The target was a nuclear transport factor 2 family protein from Alphaproteobacteria.

Target sequence: MTGAPDEVAVRSLMKRYFDGLYHSDSTVLRSVFHDDLTYVNGTIGTYEHMGLEAYMTRIDARTPPATRGDPREEVIERVVFKGDQIGLVEARMTMMGRNYQDLLTLINTEDGWRVLTKVFSIVERKE

Starting antibody Fv, with heavy (HC) and light (LC) chains each numbered sequentially: VH: EVQLVQSGAEVKKPGSSVKVSCKASGGNTNLLIISWVRQAPGQGLEWMGGIDLLFDTTNYAQKFQGRVTITADESTSTAYMELSSLRSEDTAVYYCARIKVYRNNPEVASWGQGTLVTVSS VL: NFMLTQPHSVSESPGKTVTISCTRSSGSIGSNYVYWYQQRPGSAPTTVIYRNDKRSSGVPDRFSGSIDSSSNSASLTISGLKTEDEADYYCQSYDSSLKALVFGGGTKLTVL

The two are predicted to dock like this:
Amino acid sequence: MTGAPDEVAVRSLMKRYFDGLYHSDSTVLRSVFHDDLTYVNGTIGTYEHMGLEAYMTRIDARTPPATRGDPREEVIERVVFKGDQIGLVEARMTMMGRNYQDLLTLINTEDGWRVLTKVFSIVERKE
Amino acid sequence: EVQLVQSGAEVKKPGSSVKVSCKASGGNTNLLIISWVRQAPGQGLEWMGGIDLLFDTTNYAQKFQGRVTITADESTSTAYMELSSLRSEDTAVYYCARIKVYRNNPEVASWGQGTLVTVSS
Amino acid sequence: NFMLTQPHSVSESPGKTVTISCTRSSGSIGSNYVYWYQQRPGSAPTTVIYRNDKRSSGVPDRFSGSIDSSSNSASLTISGLKTEDEADYYCQSYDSSLKALVFGGGTKLTVL
Repeated sequence: MTGAPDEVAVRSLMKRYFDGLYHSDSTVLRSVFHDDLTYVNGTIGTYEHMGLEAYMTRIDARTPPATRGDPREEVIERVVFKGDQIGLVEARMTMMGRNYQDLLTLINTEDGWRVLTKVFSIVERKE
Repeated sequence: EVQLVQSGAEVKKPGSSVKVSCKASGGNTNLLIISWVRQAPGQGLEWMGGIDLLFDTTNYAQKFQGRVTITADESTSTAYMELSSLRSEDTAVYYCARIKVYRNNPEVASWGQGTLVTVSS
Repeated sequence: NFMLTQPHSVSESPGKTVTISCTRSSGSIGSNYVYWYQQRPGSAPTTVIYRNDKRSSGVPDRFSGSIDSSSNSASLTISGLKTEDEADYYCQSYDSSLKALVFGGGTKLTVL
């Protein structure tokens, strides 16, 4: 049975996800992502596939969008639960002048919900 | 597939700089990760560095630190490599390469046609 | 950091088989994928083998790649040699610690 506590937990997870990206905070992001994270940039022309450690290393090398005051827009479009153990989040965000569309798969661990896969693409706003 | 078209050949004097461009054309033109590789006459391929526009980072081979600058203009789908303080040993064909990442391994998705830079007095 | 060592040249007759070695100087050859490029004079390199043993689209099945952990090396094998196979061949891998592409020195294949 999935209920209000799980949705609250996942929306809290997503707030940490967005904040961790905006601040380039790998400590926060490690509390969001599963250790076995699969990160995939599916943007046509620039395929990227990496695990958690490679992704966090790149996050750590990045100047945080927050220090530049970059505009941000973040929308959770849909949260789907398949029972009380797995889920899906559809999200979009604007960060660093780019528009991202995210498909995130979730798994409920002993330490709470975690993002197991992040598949995203960068899209043009006007198209 | 995406074609990488580089600027034309150049002849330079020692001590000057050269800036080579690499423009994506054709299909999808997203150039988020670009590497530069050079090849001196009769010699092998040598990685110089690269740029990752998604993470806004650059990385240079130690040999070229301080002399090479790699930039990109996302709006024109063009990457640039500038090499300064040129010496005769910098005579080479300079290639750009579009990079994708498979299971943490960067790999070349496509090569530019190459740009000959000749450094002579 | 590591180097990739290839023989300077190899030659063999049409119809025969040649193997080009690529030996990694430190760390395991299996730590990162190995790629093989073919290059003709005046042309950019083209990928013939990716991710150790996979042929690029359009590459004949007489081209094959392999990894040998006991000798810490990769190999490009070309069977049924044709004169059109005459080219320079480079292996390439990735150094995770330096975040650098590493190329072998290249091998000139002559088909006589």

All structures and binding effects described here were predicted by computation, and none was measured.

The first mutant, HC L54I, improved predicted binding. In CDR-H2, the leucine had rested against target Y100 and F120, whereas the isoleucine lay against target T46 and E48. Nearby, HC L31 gained contacts with target R98 and I122 and replaced HC N30 in hydrogen-bonding to target T46. HC L32 lost its contact with that threonine, and HC D52 its salt bridge to target R58. The β-branched side chain may have let the two loops settle better against the target. This mutant became the incumbent, the design on which further substitutions were made.

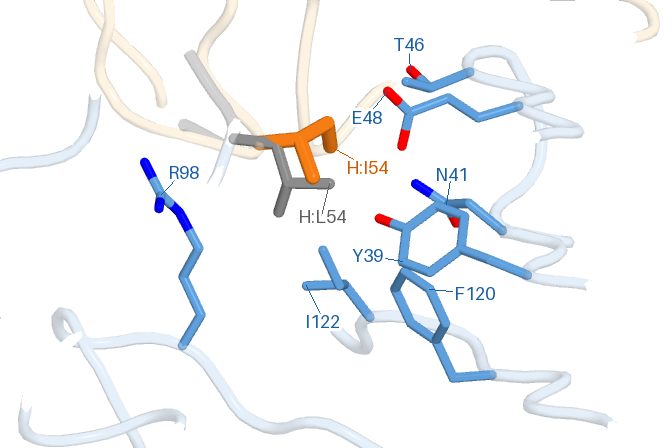
HC L54I near target T46, E48, F120 and I122, with the old side chain in gray, the new in orange and target residues in blue. Here and below, any dashes link polar atoms that lie close in one sampled model; the discussion ignores those that don't recur across predictions.

HC F55L was predicted to destabilize the complex severely. The phenylalanine had lain against Y55 and R58 on a target helix, and with leucine in its place the antibody could not be positioned reliably. Leucine kept the hydrophobic character, so the missing property was probably the reach or flat face of the ring, which suits both tyrosine and arginine neighbors.

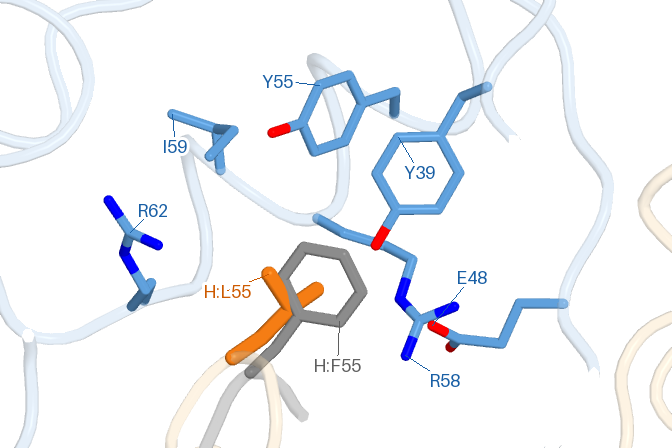
HC F55L among target Y39, Y55, R58 and I59.

The substitution HC T57I was computed to be favorable. Threonine had touched only target A61, while isoleucine reached both A61 and R58, one helical turn apart. A larger nonpolar group plausibly covered more of the alanine methyl and the aliphatic stem of the arginine. The incumbent now carried HC L54I/T57I.

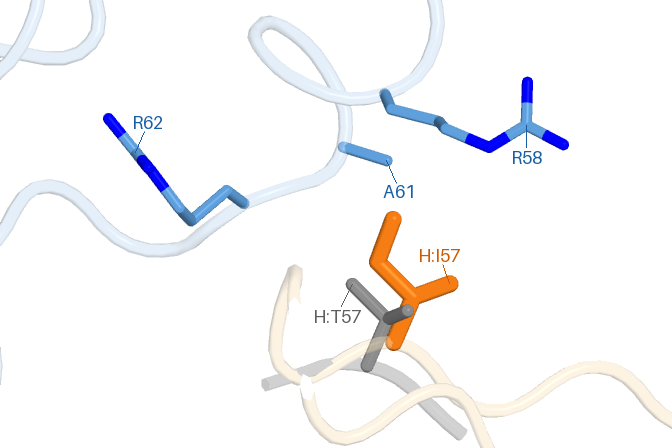
HC T57I beside target R58, A61 and R62.

With HC F55D, predicted binding was reduced. In the incumbent, the ring contacted target Y39, Y55 and R58. Aspartate gave up both tyrosines and formed salt bridges with target R58 and R62, while HC D52 regained its bridge to the first arginine and HC I57 reached the second. These ion pairs may explain why aspartate fared less badly than leucine, but they apparently could not repay the loss of aromatic packing.

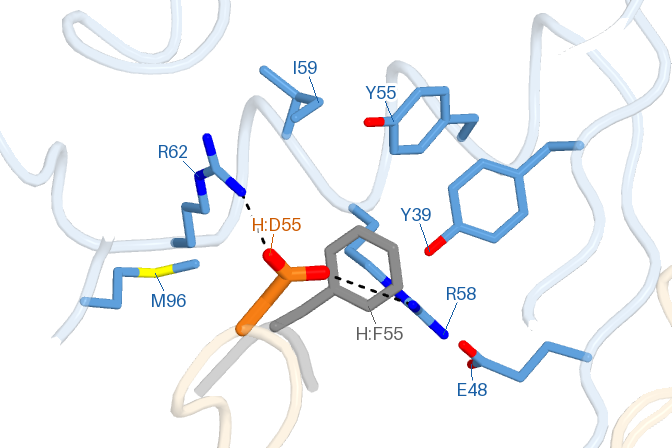
HC F55D with target Y39, Y55, R58 and R62.

The double mutant HC D52N/R103F left predicted binding essentially unchanged. HC D52 had sat close to the like-charged target E48, and asparagine turned that encounter into a hydrogen bond. At HC 103 in CDR-H3, phenylalanine kept the arginine's backbone hydrogen bond and packing with target H49, and HC Y102 gained a contact with target Y47. The substitutions could have been individually neutral or mutually offsetting, and neither was retained.

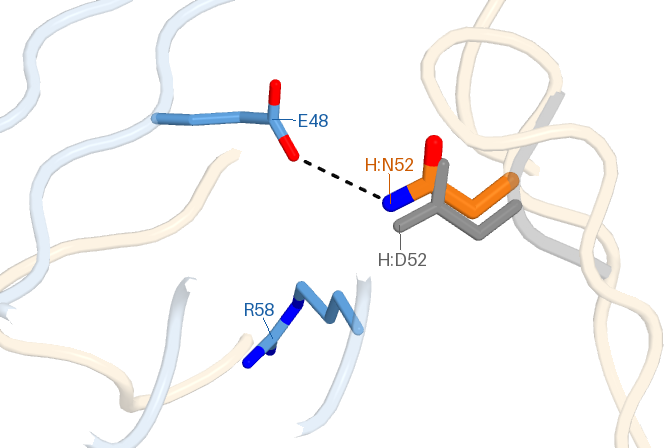
HC D52N near target E48 and R58.

HC I54L/F55D was expected to hurt binding. The restored leucine left target T46 and E48 for Y100, and its backbone hydrogen-bonded to target R98. The aspartate again traded the tyrosine contacts for salt bridges to target R58 and R62, and HC N28 lost touch with target I44. The result agreed with the earlier single substitutions, which had favored isoleucine and phenylalanine, and the incumbent kept both.

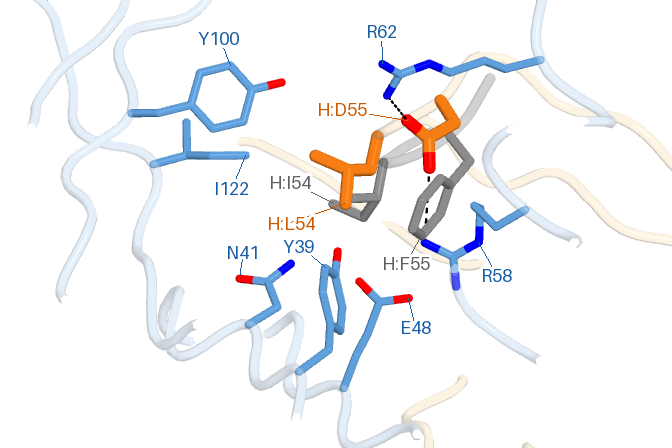
HC I54L/F55D among target Y39, E48, R58, R62 and Y100.

Combining HC D52L/I57Y was predicted to be highly damaging. The pair removed the aspartate near target E48 and the isoleucine that covered target R58 and A61, and no dependable binding geometry emerged. A nonpolar group beside a carboxylate, or a bulky ring against the helix, could have been responsible, but this mutant did not separate the two.

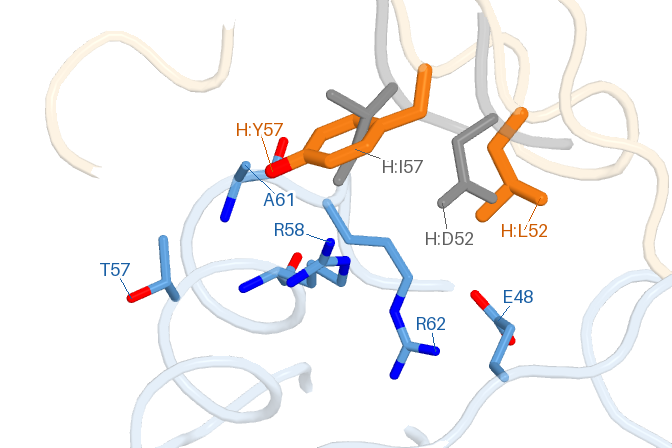
HC D52L/I57Y, laid onto the incumbent's pose, near target E48, R58, A61 and R62.

HC V101I was predicted to be tolerated, without clear benefit. Both residues made backbone hydrogen bonds to target Y47 and H49 and leaned on target E48. Isoleucine also reached target M50, and HC N30 regained its bond to target T46. Recognition here seemed to depend mainly on the main chain, which either β-branched residue could present, and valine stayed.

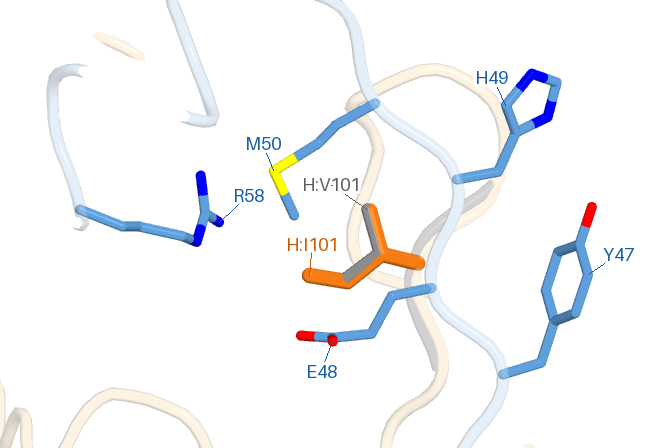
HC V101I alongside target Y47, E48, H49 and M50.

Predicted binding was sharply reduced by HC D52F. Although the substitution removed a negative charge near target E48, it yielded no trustworthy model of the complex. Together with the asparagine and leucine mutants, this suggested that the position needed a small polar residue, and that a hydrophobic replacement cost more than the charge repulsion did.

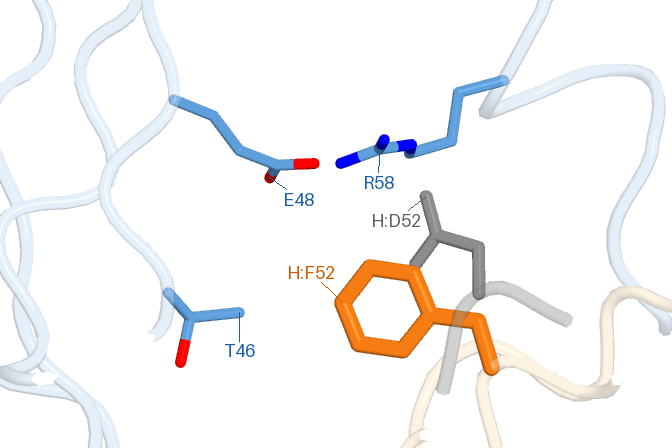
HC D52F near target T46, E48 and R58.

HC N28S/N104D was predicted to stabilize the complex. In CDR-H1, serine preserved the contact with target I44 and added a hydrogen bond to its backbone. In CDR-H3, aspartate reproduced the asparagine's interactions, bonding to the backbone of target H49 and G51 and resting against target M50 and A54. HC I54 also gained a contact with target I122. The serine's new bond offered one explanation, but the added charge at HC 104 might also have mattered. Both substitutions passed into the incumbent.

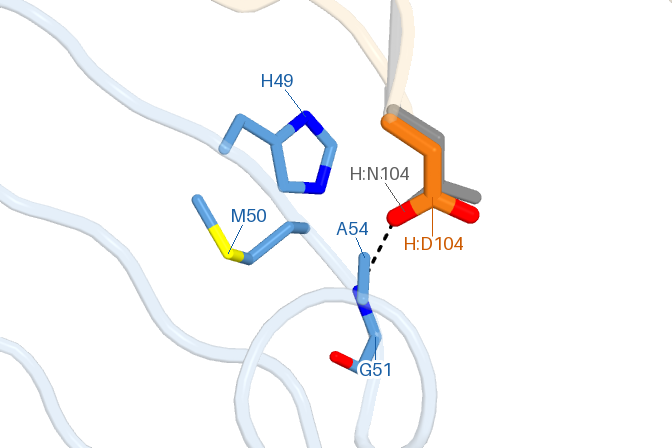
HC N104D beside target H49, M50, G51 and A54.

HC D104V was computed to be unfavorable. Valine retained the main-chain bond to target H49 and the packing against M50 and A54, but had no polar side chain to offer the backbone of target G51. Farther away, HC L31 lost target R98 and I122, and HC I54 also lost I122, although contacts appeared at target T46 and H49. Because asparagine and aspartate both made the G51 bond, its loss was a likely contributor.

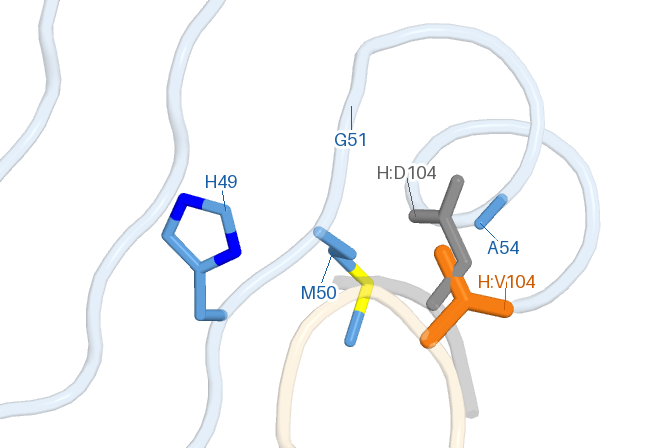
HC D104V with target H49, M50, G51 and A54.

For HC S28R/T29I, predicted binding was about the same as the incumbent's. Arginine abandoned target I44 for a salt bridge with target E124, and isoleucine did not maintain the threonine's contact with target T43. Target R98 gained backbone hydrogen bonds from HC N30 and HC I54, but lost its contact with HC L31 and its salt bridge to HC E74. Gains and losses appeared to balance, and the pair was not adopted.

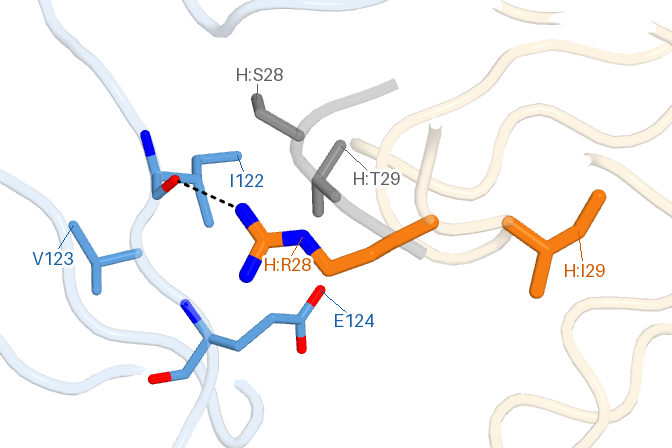
HC S28R/T29I, with the old binder laid onto the new pose, near target I122, V123 and E124.

HC V101I, repeated on the updated incumbent, was again computed to be neutral. The backbone bonds to target Y47 and H49 and the contact with E48 persisted, and the HC I54 backbone gained a bond to target R98. This time the isoleucine added no contact with target M50, further suggesting that its extra carbon mattered little. Valine was kept.

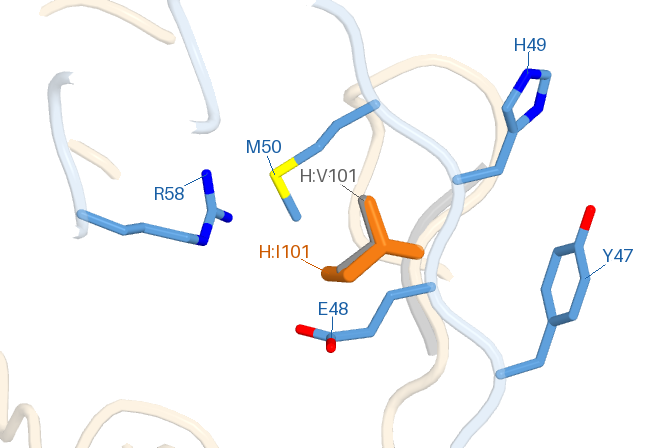
HC V101I near target Y47, E48, H49 and M50.

The two-chain mutant HC P106I/LC K99H was predicted to be tolerated but brought no advantage. The proline had only grazed target R58, and isoleucine found no consistent partner. In CDR-L3, histidine, like lysine, merely brushed target T57. HC R103 gained packing against target H49, but the substituted positions seemed too peripheral to matter, and the incumbent stood.

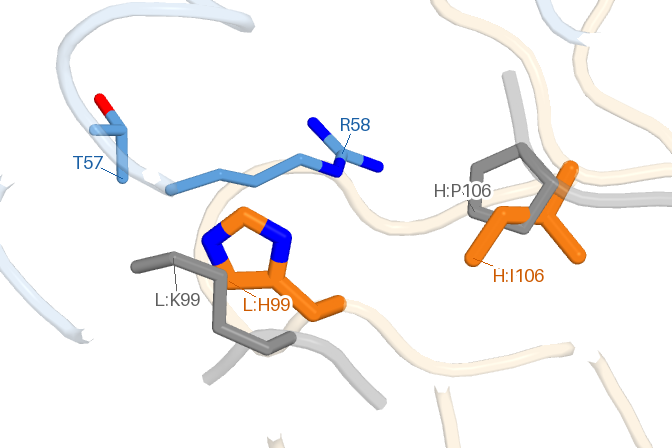
HC P106I/LC K99H near target T57 and R58.

The best design overall carried HC N28S/L54I/T57I/N104D and an unaltered LC. Its predicted binding was greatly improved over the start, with moderate confidence in the modelled interface.

Final sequences: VH: EVQLVQSGAEVKKPGSSVKVSCKASGGSTNLLIISWVRQAPGQGLEWMGGIDLIFDITNYAQKFQGRVTITADESTSTAYMELSSLRSEDTAVYYCARIKVYRDNPEVASWGQGTLVTVSS VL: NFMLTQPHSVSESPGKTVTISCTRSSGSIGSNYVYWYQQRPGSAPTTVIYRNDKRSSGVPDRFSGSIDSSSNSASLTISGLKTEDEADYYCQSYDSSLKALVFGGGTKLTVL

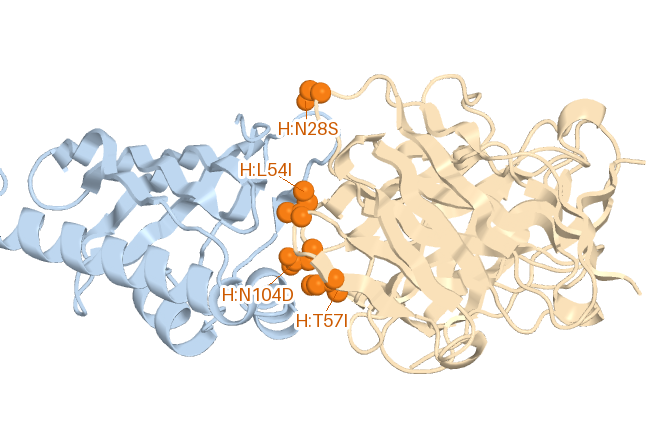
The final complex, with the target in pale blue, the binder in pale orange and side chains differing from the start as orange spheres.

For this target, the predictions favored a heavy-chain interface that paired with a strand and covered the neighboring helix. HC V101, HC R103 and HC D104 supplied main-chain hydrogen bonds along target Y47 and H49. Valine or isoleucine served at HC 101, while HC 104 did best with a polar side chain able to bond to target G51. On the helix, the preferred residues were phenylalanine at HC 55, against target Y55, R58 and nearby Y39, and isoleucine at HC 57, across target R58, A61 and R62. Isoleucine was also preferred to leucine at HC 54, beside target E48 and I122. Serine at HC 28, bonded to target I44, was favored in combination with HC D104, and the acidic HC D56 and HC E74 paired with target R98.

The changes to avoid, according to the predictions, were removing the ring at HC 55, even in exchange for salt bridges, and placing hydrophobic side chains at HC 52 or HC 104, where aspartate or asparagine fitted.